The target was an Arm DNA-binding domain-containing protein from Flavobacteriaceae, possibly a single domain of it: MTSNAKIVLRKKPNKNGLYPLAIRISKNRHSNYHYIGHYIELEYWDEKNIRVRKSHPNAANLNNLLVKKLSEANKMLMDLQAEKTRFIIKSY

The starting binder was a nanobody, numbered sequentially along its chain: QVQLVESGGGSVQPGESLRLSCQASGRNSRIAVFAWYRQAPGKQRELVARITKFGRIDYGDSAWGRFTISRDNTRNTVYLQMTSLNVEDTAVYYCNGLAYGLGPNLNPTEYWGRGTQVTVSS

This is the structural model for those sequences.
Amino acid sequence: MTSNAKIVLRKKPNKNGLYPLAIRISKNRHSNYHYIGHYIELEYWDEKNIRVRKSHPNAANLNNLLVKKLSEANKMLMDLQAEKTRFIIKSY
Amino acid sequence: QVQLVESGGGSVQPGESLRLSCQASGRNSRIAVFAWYRQAPGKQRELVARITKFGRIDYGDSAWGRFTISRDNTRNTVYLQMTSLNVEDTAVYYCNGLAYGLGPNLNPTEYWGRGTQVTVSS
Repeated sequence: MTSNAKIVLRKKPNKNGLYPLAIRISKNRHSNYHYIGHYIELEYWDEKNIRVRKSHPNAANLNNLLVKKLSEANKMLMDLQAEKTRFIIKSY
Repeated sequence: QVQLVESGGGSVQPGESLRLSCQASGRNSRIAVFAWYRQAPGKQRELVARITKFGRIDYGDSAWGRFTISRDNTRNTVYLQMTSLNVEDTAVYYCNGLAYGLGPNLNPTEYWGRGTQVTVSS
């Protein structure tokens, strides 16, 4: 298994100085980012716990959205793996 | 609803200083990021400086060592201290603010002031 998904705060801010929340999808040593359309101040990011800090005005809703988006990404990865296994079985 | 009101603009001679203020008003206004922009005649609006409520600052190229942005979170006010002014600093200066609303929108809403004229001439 070489694919995973993780919630991240991207390091490059937008024109307003806010940082984009994204889901990082990694395969081997390559990463792609799915941006969820929400940006936060850097100080509201809890890197250790991988979440938006409670002090953010929208913390609860943002964290719920992030968990939902991560779950969607993980389901997509699981579906692709299941489809790959089906192709392999059919080939034999 | 957030309103931004600039003050402190005016006419000055080259080399002089000027301090701009912008106060946000409105019940429970929560300004996440204040910024100053300016627009000279015939030019595009450009970032001068911005500051988060945590004090992180980004300066635009035009501010190069001459302008200082600061904010007072308790007064919901942002300042731009401008020194060593020259004729190229003549522009309308606009206050900009990002504020989180009370509704379901998770992103902050952008607000603009009406602007304050700064004129530098000999």

All structures, and all judgments of stronger, weaker or unchanged binding, were computed rather than measured.

The L98A swap in the binder's CDR3 was predicted to weaken binding relative to the starting sequence, which remained the working design. Leu98 had rested against target Asn16 and Leu18, whereas alanine kept no steady contact. Binder Val33 now reached Leu18, but apparently did not make up for the lost nonpolar bulk of the leucine.

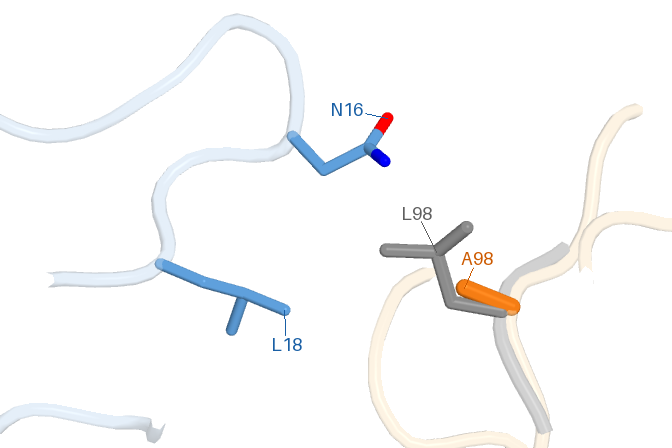
L98A beside target Asn16 and Leu18, with the old side chain in gray, the new one in orange and target residues in blue. In every panel, a dashed line is a polar contact in that particular model; the description keeps to bonds found in a majority of the models.

With L106K, also in CDR3, predicted binding was much weaker. Leu106 had nestled among target His38, Asn58, Asn61 and Leu62, with its backbone hydrogen-bonded to Asn58. The lysine variant could not be placed on the target with confidence. A plausible reason is the cost of drawing a charged amine out of water into a patch with no acidic partner.

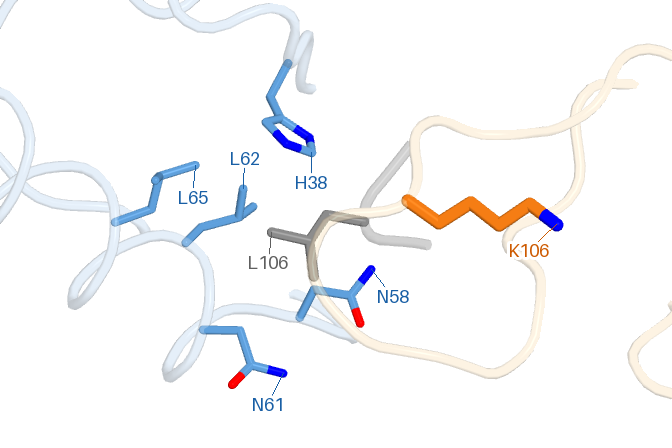
L106K with target His38, Asn58, Asn61, Leu62 and Leu65.

R30K in CDR1 left predicted binding about the same and was not retained. Neither arginine nor lysine made a lasting contact with the target, so a swap that preserved the positive charge probably had little to disturb.

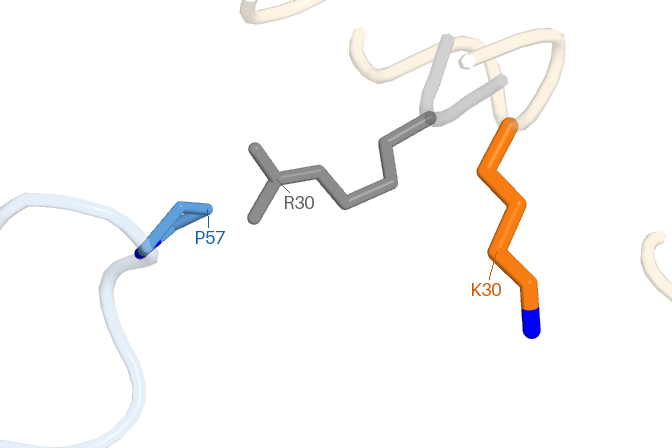
R30K shown with target Pro57.

Predicted binding was essentially unchanged by N107G in CDR3, and the swap was not adopted. Asn107 had lain against target His38 and formed hydrogen bonds with that residue and the backbone of Gly37. Glycine gave these up and only grazed target Asn58. The asparagine's bonds therefore seemed to bring little net benefit, as can happen when water serves polar groups equally well.

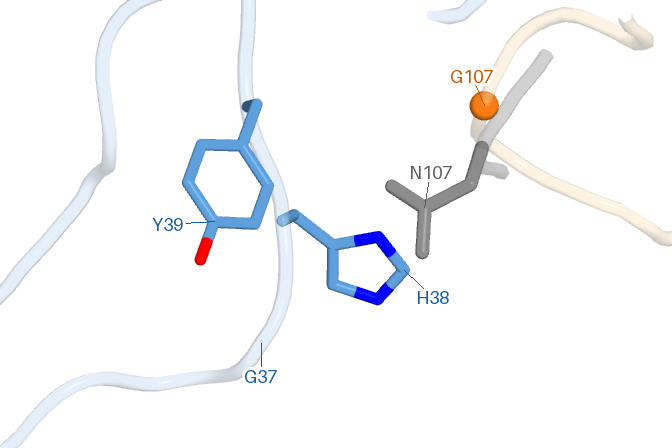
N107G next to target Gly37, His38 and Tyr39.

The CDR2 variant F54Y was predicted to bind about as well as the working design, which stayed as it was. Phe54 had leaned on target Glu41, Glu43 and Tyr44, and tyrosine kept the contacts with Glu43 and Tyr44. Nearby, binder Thr52 settled against Glu43 and hydrogen-bonded to it, while binder Lys53 lost its hydrogen bond to Tyr44. These gains and losses may have roughly cancelled.

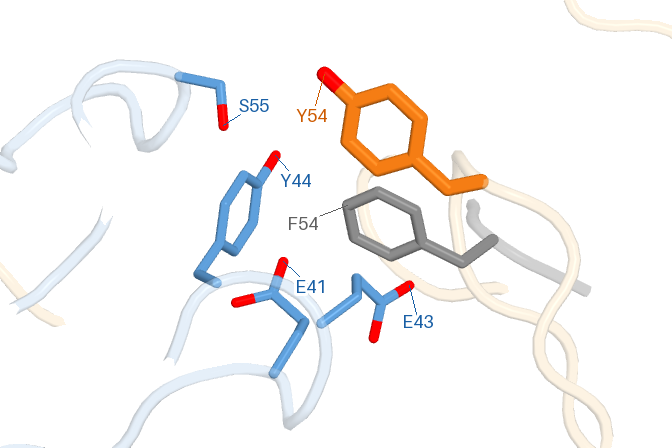
F54Y with target Glu41, Glu43, Tyr44 and Ser55.

T52I in CDR2 had no appreciable effect on predicted binding and was set aside. Threonine and isoleucine, both branched at the beta carbon, each only brushed target Glu43. The threonine hydroxyl had no steady target partner in the working design, which may be why a nonpolar replacement was tolerated.

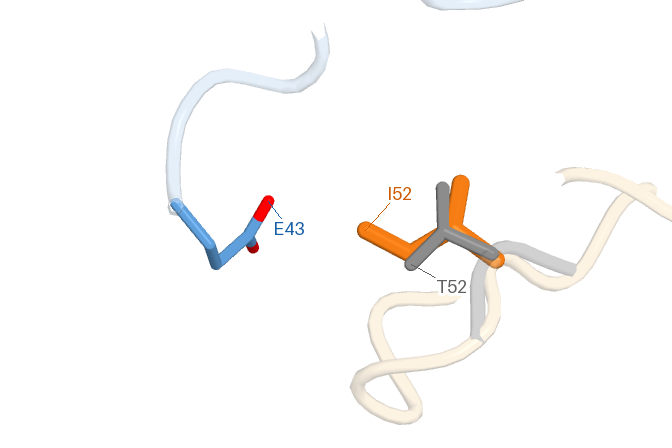
T52I beside target Glu43.

R56H, another CDR2 swap, was predicted to weaken binding. Binder Arg56 had formed a salt bridge with target Glu43, which the histidine scarcely reached. Histidine is shorter than arginine and mostly uncharged at neutral pH, so it was probably a poorer partner for this carboxylate.

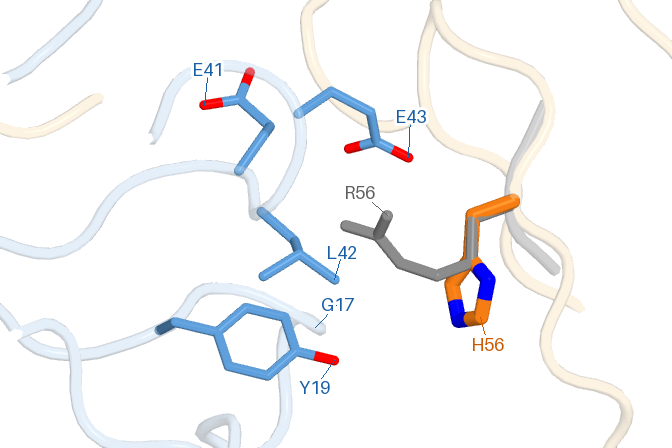
R56H with target Gly17, Tyr19, Glu41, Leu42 and Glu43.

For L98P, predicted binding was far weaker. Where Leu98 had covered target Asn16 and Leu18, the proline variant yielded no reliable bound arrangement. Proline restricts the backbone and lacks an amide hydrogen, so it may have distorted the base of CDR3 as well as removing the leucine's contacts. That would explain why it fared worse than alanine.

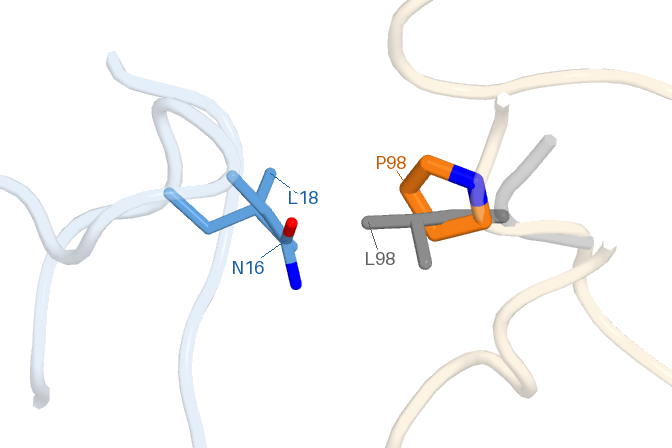
L98P beside target Asn16 and Leu18.

Y100F in CDR3 was predicted to weaken binding greatly. Tyr100 had fitted against target Glu41, His56 and Pro57, hydrogen-bonding to the glutamate and the histidine. With phenylalanine, the binder's position on the target became uncertain. Because the two side chains differ only by a hydroxyl, the result suggested that this group's hydrogen bonding helped anchor the loop.

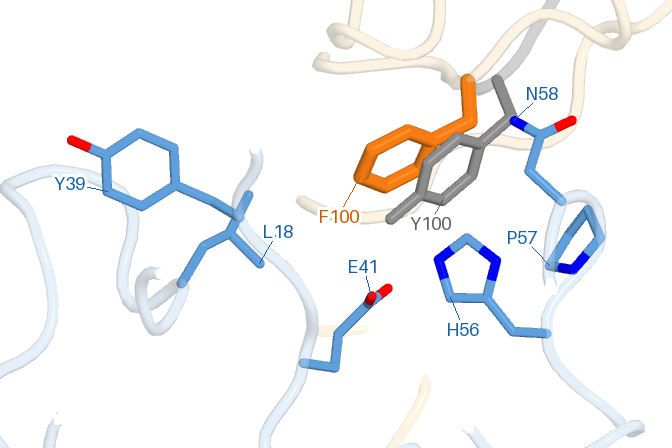
Y100F among target Leu18, Tyr39, Glu41, His56, Pro57 and Asn58.

The CDR3 swap E110L gave weaker predicted binding. Glu110 had made only glancing contact with target Asn16, and leucine held no steady contact. Elsewhere, binder Arg50 lost contact with target Gly17, and the hydrogen bonds from binder Tyr100 to target His56 and from the Leu106 backbone to target Asn58 disappeared. In exchange, binder Val33 met target Leu18, and the backbones of binder Gly101 and Gly103 bonded to target Asn58 and Asn61, respectively. The direct contacts did not explain the result, though the rearrangement or the lost charge might.

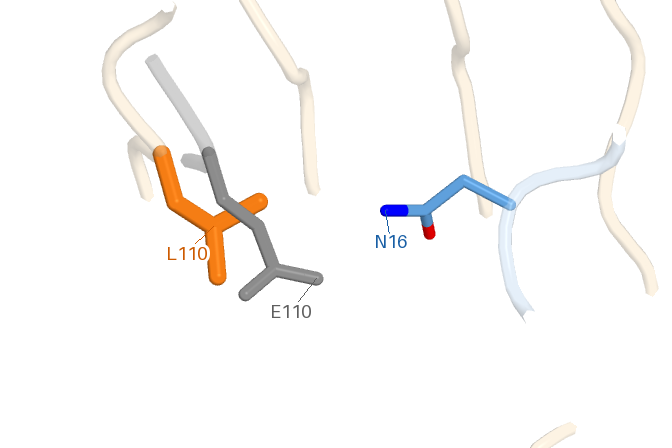
E110L near target Asn16.

Reversing a CDR2 charge with R50E made predicted binding much weaker. Arg50 had donated hydrogen bonds to the backbone of target Lys15 and Asn16 while lying along Asn16 and Gly17. No dependable complex emerged for the variant. A glutamate carboxylate cannot donate hydrogen bonds to backbone carbonyls and would probably be repelled by them.

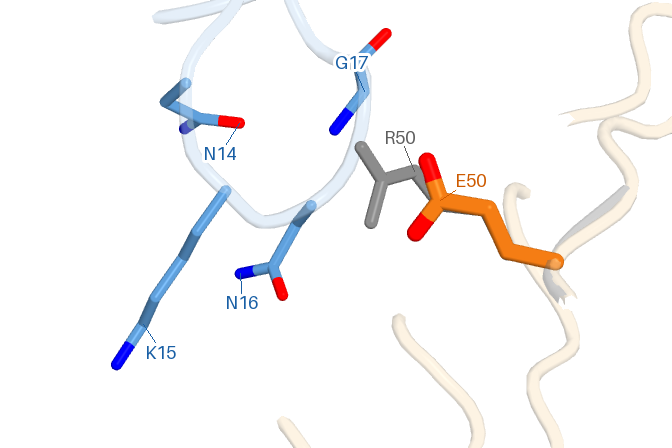
R50E, laid onto the earlier design's pose, with target Asn14, Lys15, Asn16 and Gly17.

R50M was predicted to weaken binding, though less severely than R50E. Methionine still lay against target Asn16 but lost the backbone hydrogen bonds and the Gly17 contact. A long neutral side chain thus appeared to replace part of the arginine's packing, but not the work of its guanidinium tip.

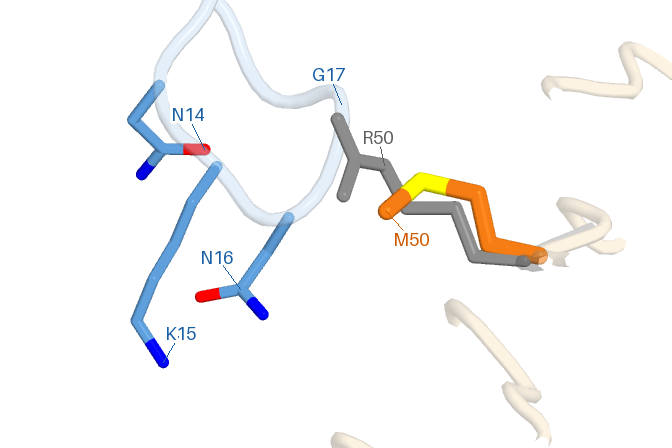
R50M with target Asn14, Lys15, Asn16 and Gly17.

Predicted binding was much weaker for Y100Q. The variant had no well-defined placement to compare with the tyrosine's contacts at target Glu41, His56 and Pro57. Glutamine can form hydrogen bonds but lacks the reach and broad face of tyrosine. Together with Y100F, this implied that the site needed both the ring and its hydroxyl.

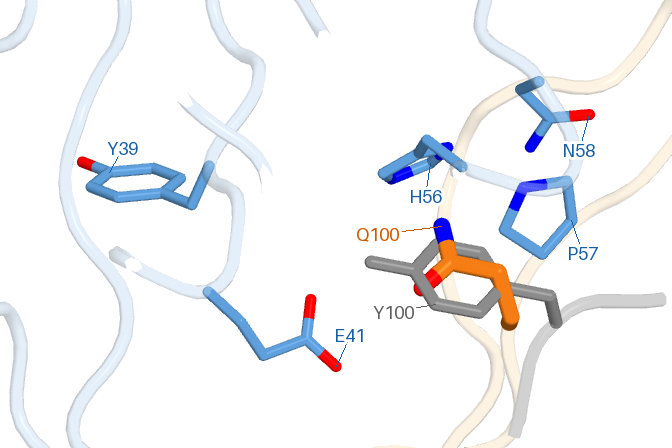
Y100Q among target Tyr39, Glu41, His56, Pro57 and Asn58.

The R56S variant was predicted to bind more weakly than the working design. Serine formed a hydrogen bond with target Glu43 in place of the arginine's salt bridge. Since histidine had also fallen short, polarity alone seemed insufficient here, and the arginine's charge, length or both probably mattered.

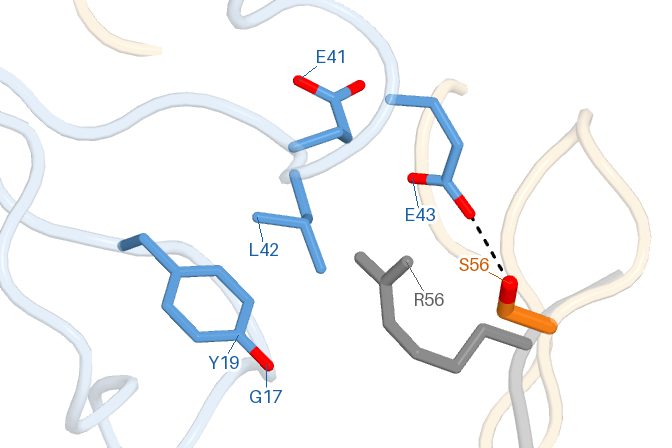
R56S with target Gly17, Tyr19, Glu41, Leu42 and Glu43.

N107D was predicted to strengthen binding, and this variant became the working design. Aspartate only skimmed target His38, giving up the asparagine's hydrogen bonds to His38 and the Gly37 backbone. Binder Val33 gained contact with target Leu18, and binder Arg50 traded packing at target Gly17 for Lys15. The backbone hydrogen bond to target Asn58 passed from binder Leu106 to Gly101, and binder Tyr100 lost its bond to target His56. These mixed changes did not clearly explain the gain. As glycine had made no difference, the new negative charge may have helped, perhaps through attraction to this lysine-rich target.

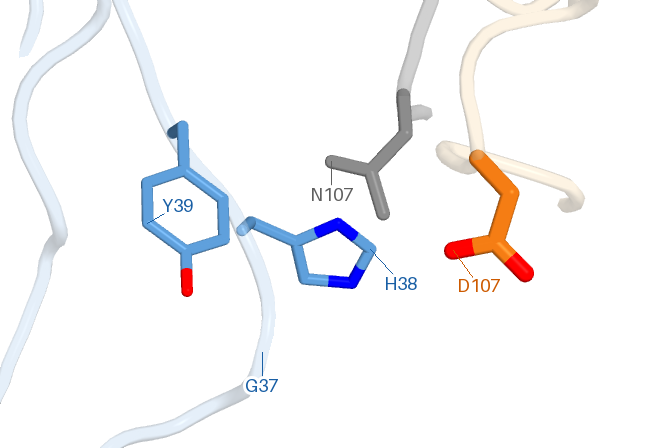
N107D next to target Gly37, His38 and Tyr39.

On the N107D background, L106F gave weaker predicted binding. Phenylalanine met the same target residues as leucine, namely His38, Asn58, Asn61 and Leu62, so no lost partner accounted for the difference. The larger, flat ring may have fitted the patch less comfortably than the branched leucine, which was kept.

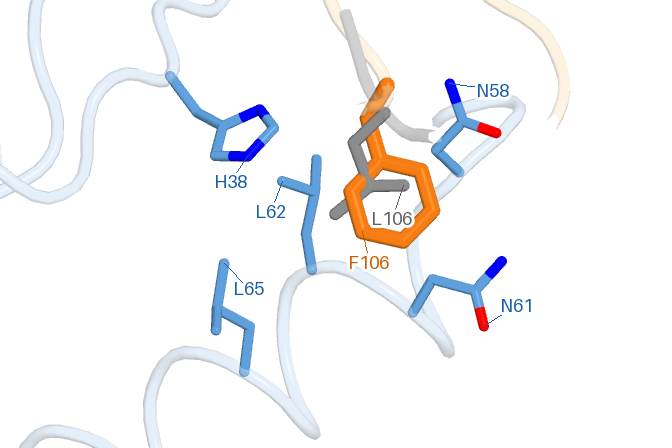
L106F with target His38, Asn58, Asn61, Leu62 and Leu65.

Adding T52Q to the working design was predicted to weaken binding. In this background Thr52 rested against target Gly17. Glutamine instead hydrogen-bonded to the Gly17 backbone, and binder Arg50 lost its packing against target Lys15. The longer side chain may have disturbed the arginine more than the new bond was worth. This would fit the tolerance of the more compact isoleucine, although that swap was made before N107D.

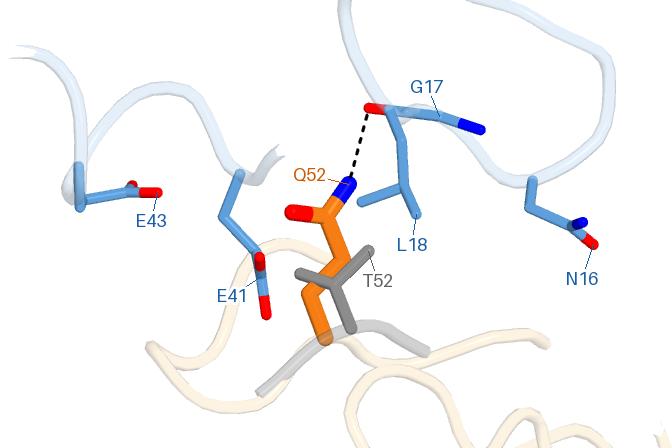
T52Q with target Asn16, Gly17, Leu18, Glu41 and Glu43.

With F54L, predicted binding was stronger, and the swap joined N107D in the working design. Leucine stayed against target Glu43 and Tyr44 but no longer reached Glu41. Binder Arg50 regained its hydrogen bond to the target Asn16 backbone and its contact with Gly17, while ceasing to lie against Lys15, and binder Thr52 formed a hydrogen bond with target Glu43. Binder Val33 lost contact with target Leu18, and binder Lys53 lost its bond to target Tyr44. The smaller side chain may have let CDR2 seat better. The Thr52 bond was unlikely to be the whole explanation, since it had also appeared with F54Y without benefit.

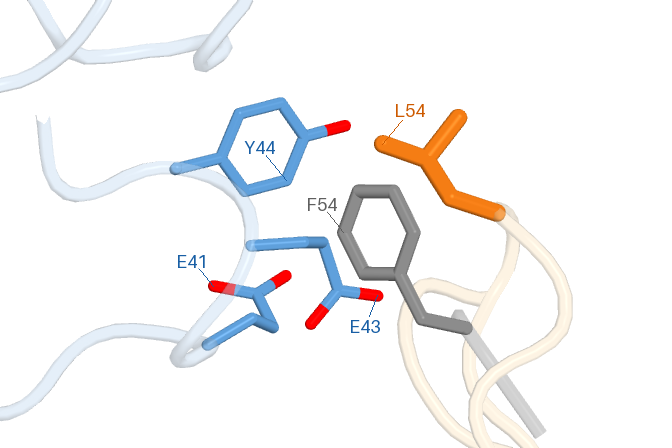
F54L beside target Glu41, Glu43 and Tyr44.

L102D in CDR3 left predicted binding largely unaltered and was not carried forward. Neither leucine nor aspartate engaged the target steadily. Extra negative charge was therefore not helpful everywhere in the loop, which suggested that the effect of Asp107 depended on its location.

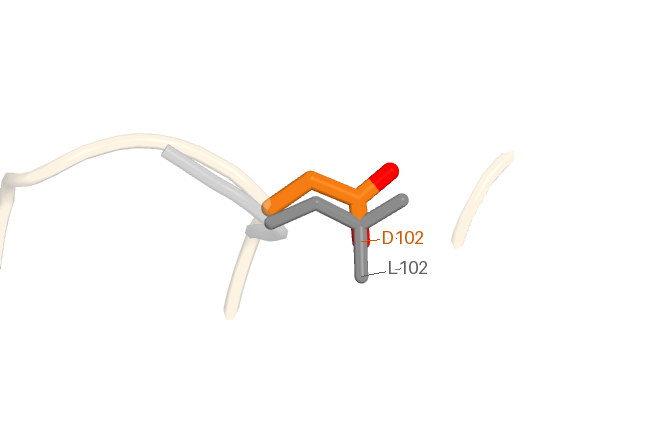
L102D, with no target residue close enough to be drawn.

The best design overall was F54L+N107D, whose predicted binding was much stronger than that of the starting nanobody: QVQLVESGGGSVQPGESLRLSCQASGRNSRIAVFAWYRQAPGKQRELVARITKLGRIDYGDSAWGRFTISRDNTRNTVYLQMTSLNVEDTAVYYCNGLAYGLGPNLDPTEYWGRGTQVTVSS

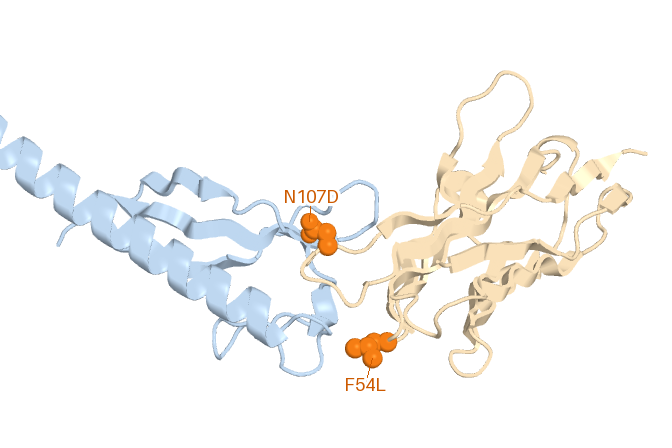
The whole final complex, with the target in pale blue, the binder in pale orange and the side chains changed by F54L+N107D as orange spheres.

The final interface was modelled with moderate confidence, and some details differed from the earlier comparisons. Binder Asp107 hydrogen-bonded to target His38, and binder Glu110 formed a salt bridge with target Lys15, a possible reason for the cost of E110L. Binder Arg56 hydrogen-bonded to target Tyr19 and lay against Leu42 instead of pairing with Glu43. The bonds from binder Tyr100 to target His56 and from the Leu106 backbone to target Asn58 were present again.

Against this target, the predictions favored a binder anchored by Arg50, donating hydrogen bonds to the backbone of target Lys15 and Asn16, and by Tyr100, presenting both ring and hydroxyl to the target's Glu41, His56 and Pro57 patch. They favored leucine at binder position 98 over target Asn16 and Leu18, at 106 among target His38, Asn58, Asn61 and Leu62, and at 54 beside target Glu43 and Tyr44. Around these, the preferred binder residues were a long, positive arginine at 56, a compact side chain at 52, and acidic residues at 107 and 110, while positions 30 and 102 tolerated the swaps tried. The changes most clearly disfavored were a negative charge at 50, proline at 98, loss of the ring or hydroxyl at 100, and lysine at 106. Smaller predicted penalties came from methionine at 50, glutamine at 52, shorter polar residues at 56, alanine at 98, phenylalanine at 106 and leucine at 110.